Student: The target is an acyl-CoA thioesterase from Actinomycetes, with this sequence: MGEVFEYAVHLRWSDADRNGHINNGKFATFAEDARIRWFESLLGGHRDMGSSLILARQEIDYLRQVIVEDEQDLAMTMRCFALSVGRTSTRIREELWGAGDVDGPAAAIECVLVHFDYESASSKPWSDEQREWIEGYLRVEEPAEQGAR

The starting design is a 92-residue minibinder: SELEKELRELQAELAEVGKVDEKYDAIISKLVRELLSGKLSPKERAEVQKQIIENEDIQNKPLREYNWLRREIAKVKAEIAEEKSGGGGHHH

This is the structural model for those sequences.
Amino acid sequence: MGEVFEYAVHLRWSDADRNGHINNGKFATFAEDARIRWFESLLGGHRDMGSSLILARQEIDYLRQVIVEDEQDLAMTMRCFALSVGRTSTRIREELWGAGDVDGPAAAIECVLVHFDYESASSKPWSDEQREWIEGYLRVEEPAEQGAR
Amino acid sequence: SELEKELRELQAELAEVGKVDEKYDAIISKLVRELLSGKLSPKERAEVQKQIIENEDIQNKPLREYNWLRREIAKVKAEIAEEKSGGGGHHH
């Protein structure tokens, strides 16, 4: 089973409305922050304009309300992993988990990212090293039942 | 030789699969350039995004076959090199 990248999300009281509910729009921001930190080493961290990951699609499922009642509720975790790696693209999943959650994430985000070179203005295949790095985060969907699969 | 015939046949198959990959590289590149242009309405942007996903799905369908062909070609090339060095019978 592949690795999972974990990113700490520290909510502020101002992220919640008067009733303690976190605005759903914040989840996309948290996911973007996590992606930036996660892919930092893949892109080298220098000369970002030469290569980039273009967000071609983002889909967000809001699975549970996030309600902030006390300080413990402010600490959340974004869990990130890859669903597939294509020739010039990758499909990823990002999950927002509350402190102490064991039953599932509050939100699930799926993205398609295209590896793109700004100098040639073209999609760009992953290098062998880049592909191996992303593959280290691949997690396959478990079958619904035990059996030959 | 028989190995050289096999190599040519595998290389021809890889070239055909590679043409498909190159086609979709160009299509996806053009679509991403349109996405980045800043000239699309929201509706046009959504359509371009949909087309990127559709072409990415098509491009990656034969990826398993492409990678298998690359491995087979490397094996056959190694076998040819062994025959030319007078060994014969070694395999990798």

Where does it sit?

Tutor: Its two helices lie against target strands bearing I54, V112 and F116, and the loop from G86 to T88. All structures and outcomes here are computed predictions, unconfirmed by experiment.

Student: What do the binder mutations R33Y, Q49L and N60H do?

Tutor: Together they are predicted to impair binding severely. Originally, R33 and N60 hydrogen-bond to the target backbone at A121 and R87, respectively, while Q49 grazes target A56. The variant cannot be placed reliably, so the cause stays open.

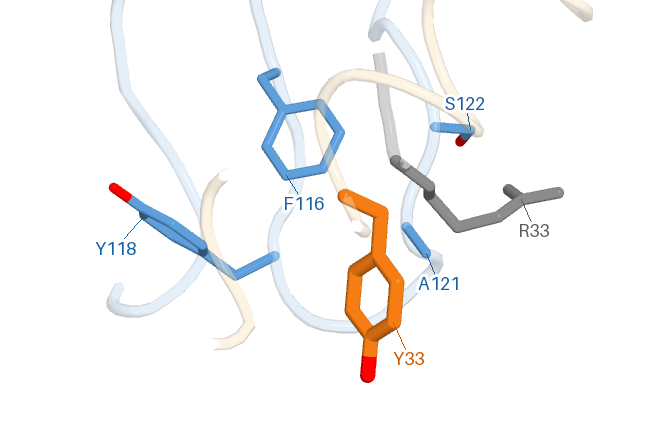
R33Y near target F116, Y118, A121 and S122, with the old side chain gray, the new one orange and target residues blue. Here and below, any dashes link polar atoms that lie close in one sampled model; the text goes by what most predictions agree on, which may be fewer bonds.

Student: What about D21E with V32K?

Tutor: That pair is predicted to be very damaging, leaving no trustworthy pose. In helix 1, D21 rests on target R87 and V32 on target I54 and F116. Burying lysine's charge against that hydrophobic patch is probably costly.

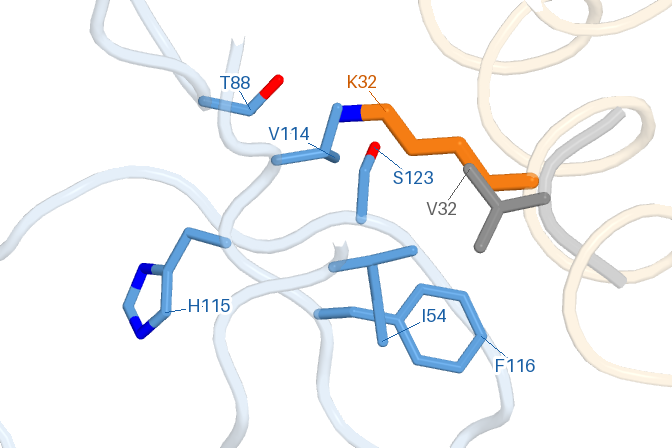
V32K, overlaid on the earlier pose, near target I54, V114 and F116.

Student: And D21E alone?

Tutor: It is predicted to improve binding, which implicates V32K in the previous loss. The longer acid still lies against target R87, and binder L63 now meets that arginine too. This becomes the working design.

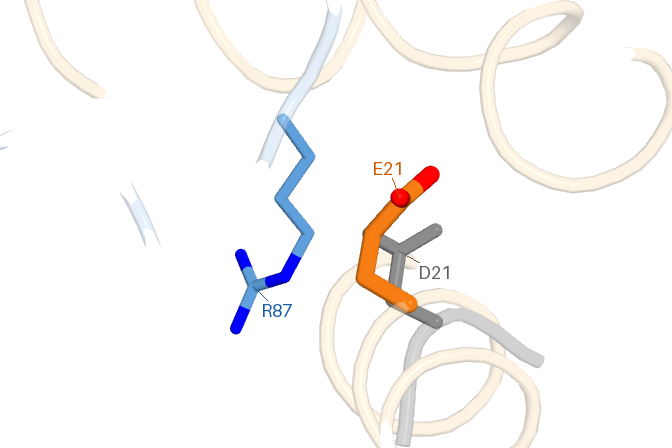
D21E beside target R87.

Student: How does adding E22K, E56V and N67Q fare?

Tutor: The combination is predicted to be advantageous and is carried forward. In helix 2, position 56 gives up a hydrogen bond to target S89 but sits against it as valine, and binder Q59 gains a hydrogen bond to target T88. Positions 22 and 67 remain peripheral. No mutation can be credited separately.

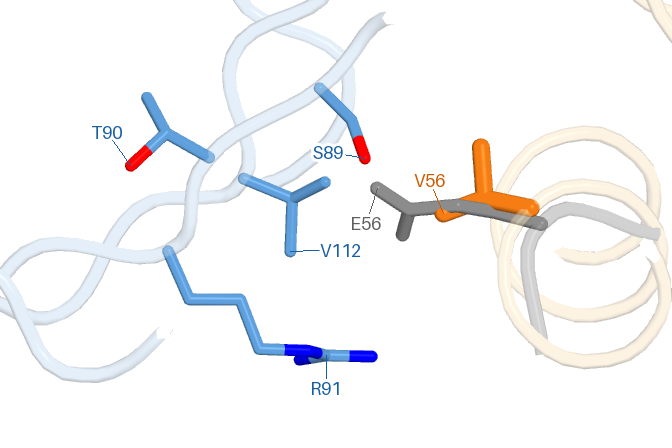
E56V near target S89, R91 and V112.

Student: What happens with L35F and L36N?

Tutor: They are predicted to impair binding greatly. F35 gains contact with target I54, but N36 only skims target I54, F116 and Y118, where leucine nestles. Losing that nonpolar cover may outweigh anything phenylalanine adds.

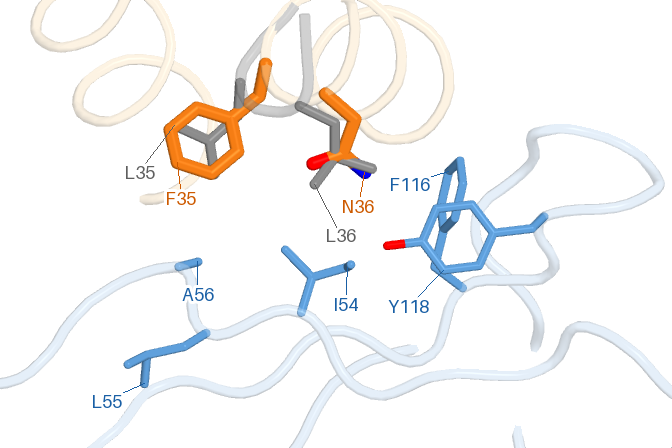
L35F and L36N near target I54, F116 and Y118.

Student: And L35M, Y66H and Q67G?

Tutor: This variant is predicted to be highly damaging. Position 35 stays marginal, while 66 and 67 lose their faint contacts. Binder L63 leaves target G86 and R87, and binder R70 loses its salt bridge to target D128. Glycine's flexibility may loosen helix 2.

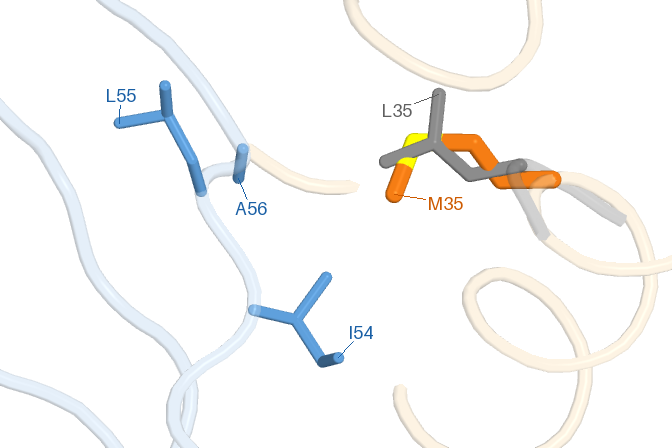
L35M near target I54, L55 and A56.

Student: What does S29R do?

Tutor: It is predicted to impair binding sharply. This helix 1 serine hydrogen-bonds to both backbone and side chain of target S123. Arginine still touches target S122 but loses those bonds, and binder V32 parts from target I54. The spot seems to need a small polar group.

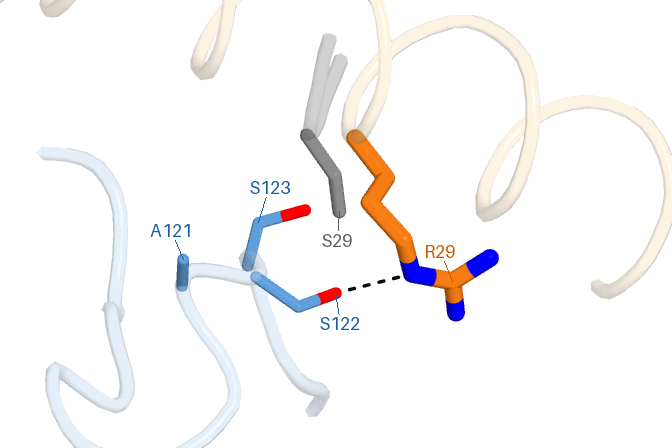
S29R beside target A121, S122 and S123.

Student: How about L35P?

Tutor: Proline is predicted to be very damaging here. L35 only brushes target I54 and L55, but P35 loses even that, and neighboring L36 comes off target I54. Proline lacks the amide hydrogen that helical bonding uses, so it probably distorts helix 1.

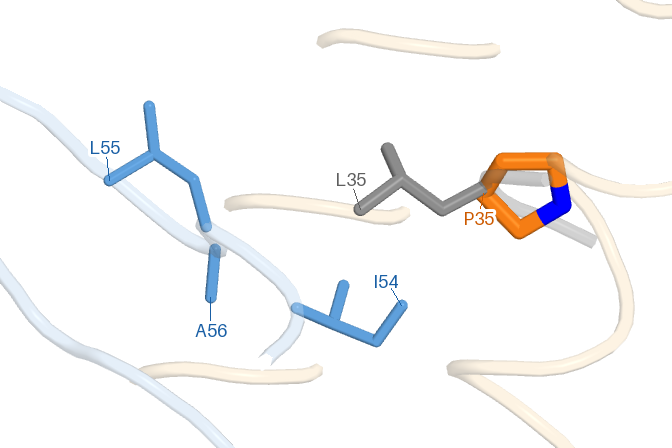
L35P near target I54, L55 and A56.

Student: What comes of L63T with E65R?

Tutor: They are predicted to improve binding, and both join the working design. Whereas L63 leans on target G86 and R87, T63 meets target S84 and L138 and hydrogen-bonds to the backbone of V85, something leucine's side chain cannot do. Binder E21 gains a salt bridge to target R131, although the bonds from binder N60 to target R87 and binder R70 to target D128 disappear. Position 65 has no lasting contact either way, so threonine is the likelier contributor, though it is not isolated.

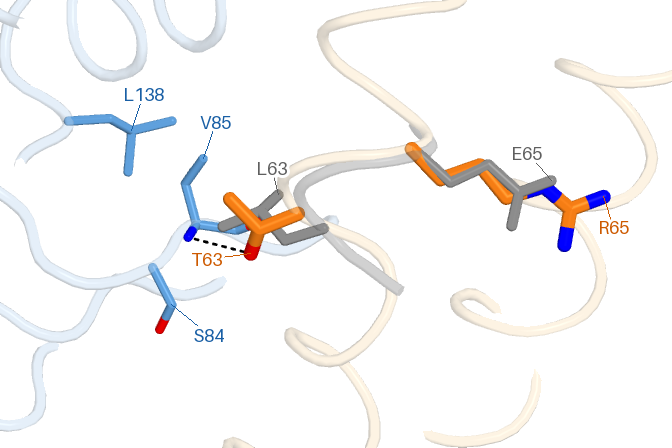
L63T and E65R, with the old binder overlaid on the new pose, and target S84, V85 and L138.

Student: What about E21Q and K22Q?

Tutor: The pair is predicted to impair binding substantially. Both glutamines still touch target R87, and the like-charge pairing of K22 with it is relieved, but the bridge from E21 to target R131 goes. Binder I28, Q49 and I52 also lose contacts, suggesting a wider shift.

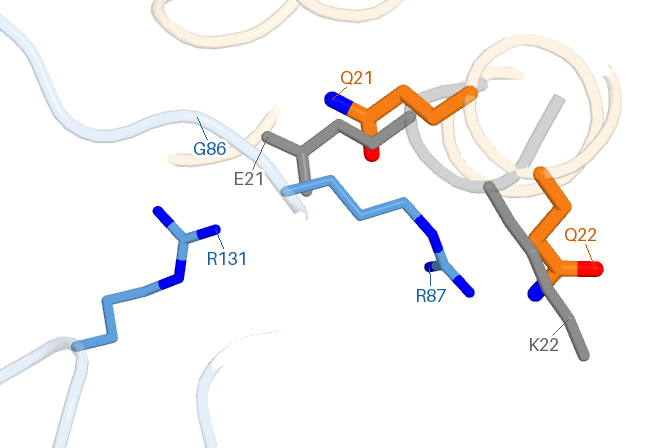
E21Q and K22Q near target G86, R87 and R131.

Student: And N60S?

Tutor: That mutation is predicted to be severely damaging. N60 hydrogen-bonds to target S84, S89 and the backbone of G86. Serine holds no consistent contact, probably because it is too short to span these partners.

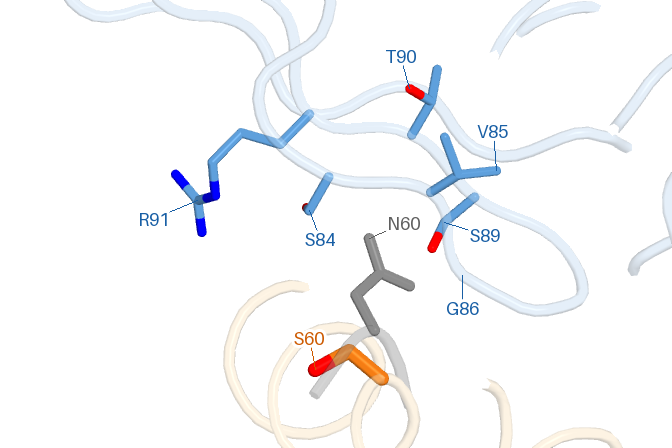
N60S near target S84, G86 and S89.

Student: How does Q59H fare?

Tutor: It is predicted to impair binding greatly. Q59 lies along target R87 and hydrogen-bonds to T88 and S89. Histidine keeps none of this, despite new contacts from binder N60 to target R87. Its rigid ring presumably cannot match the flexible amide's geometry.

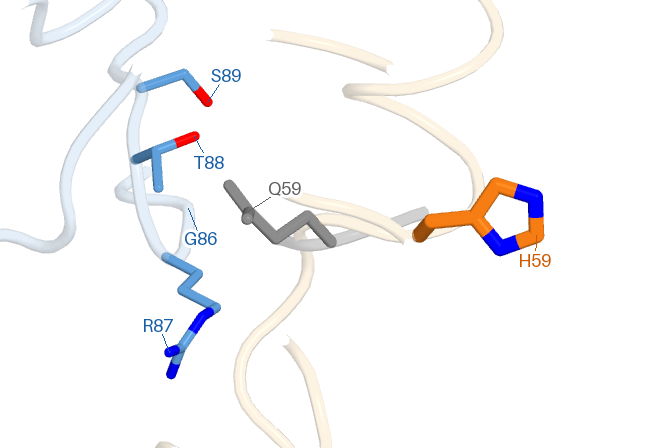
Q59H beside target R87, T88 and S89.

Student: And Q59M?

Tutor: Methionine is also predicted to be very damaging. It is flexible and roughly glutamine's size, yet fails to settle against the loop. Both replacements point to the amide's hydrogen bonds as what matters.

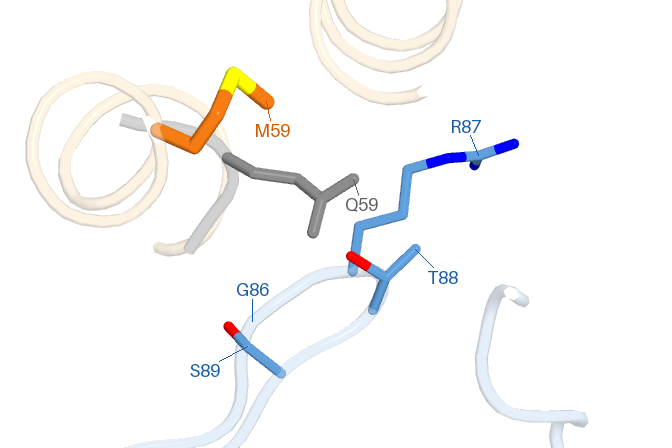
Q59M beside target R87, T88 and S89.

Student: What do L35V, V56L and Q67K do?

Tutor: They are predicted to impair binding heavily. V35 loses a marginal contact, and the larger L56 keeps target S89 but loses V112. Q67 rests on target E135; lysine forms a salt bridge there but also approaches the positive target R131. Poorer fit and repulsion could both contribute.

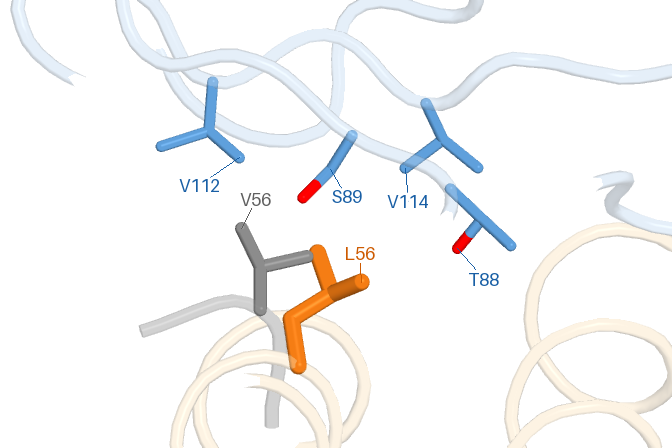
V56L near target S89, V112 and V114.

Student: How about I53A with R70K?

Tutor: They are predicted to be tolerated, with about equal binding, so the working design stays. Alanine largely gives up the contacts of I53 with target R57 and V112, while position 70 switches its salt bridging from target E132 and E135 to D128. New contacts from binder E21 and T63 to target R87 may compensate.

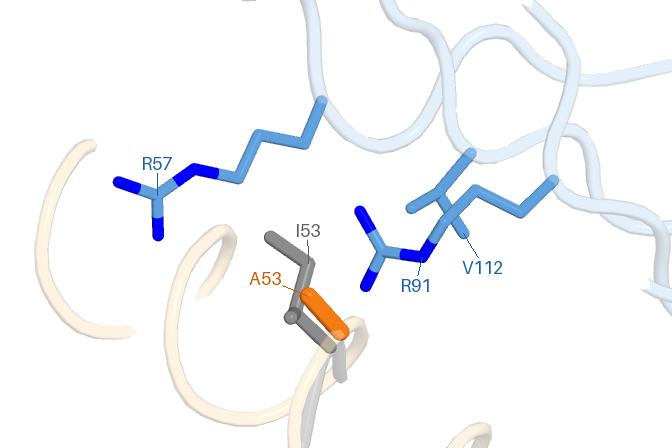
I53A near target R57, R91 and V112.

Student: What happens with V32D and I52S?

Tutor: This variant is predicted to be highly damaging and has no dependable placement. V32 normally covers target I54, V114 and F116, and I52 sits on target A56. As with V32K, a charge on that hydrophobic patch is a likely cause, though I52S may share the blame.

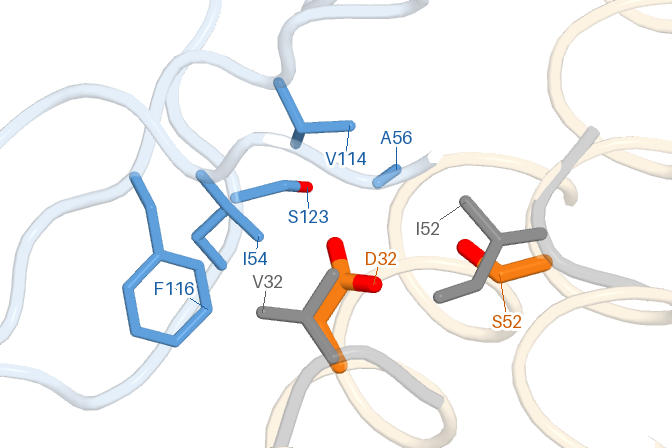
V32D and I52S near target I54, A56, V114 and F116.

Student: Which design is best overall?

Tutor: The one carrying D21E, E22K, E56V, L63T, E65R and N67Q, which is predicted to bind far better than the start: SELEKELRELQAELAEVGKVEKKYDAIISKLVRELLSGKLSPKERAEVQKQIIENVDIQNKPTRRYQWLRREIAKVKAEIAEEKSGGGGHHH

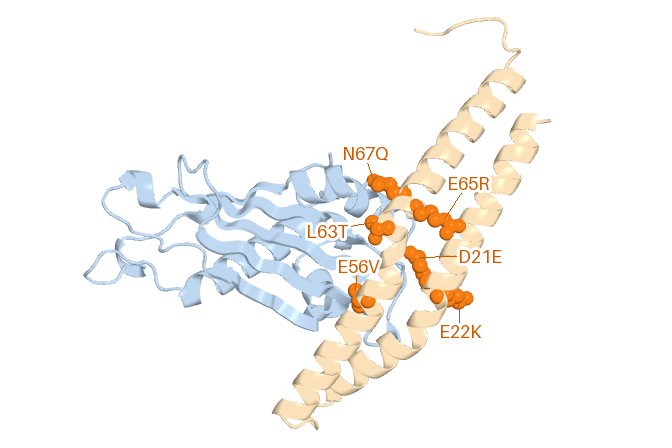
The final complex, with the target pale blue, the binder pale orange and side chains that differ from the start as orange spheres.

Student: So what does this target want from a binder?

Tutor: On helix 1, the predictions favor nonpolar V32 and L36 over the target patch around I54 and F116, a small hydrogen-bonding serine at 29 facing target S123, and glutamate at 21 near target R87 and R131.

On helix 2, they favor the amides of Q59 and N60, which hydrogen-bond along the target stretch from S84 to S89. Compact V56 and hydroxyl-bearing T63 also appear suitable, although each arrives with other mutations. Positions 53 and 70 seem more forgiving, at least when changed together.

The predictions argue against charge at 32, a polar residue at 36, bulk at 29 and replacing either amide at 59 or 60. They also disfavor proline, and possibly glycine, within the helices, even where the original residue hardly reaches the target.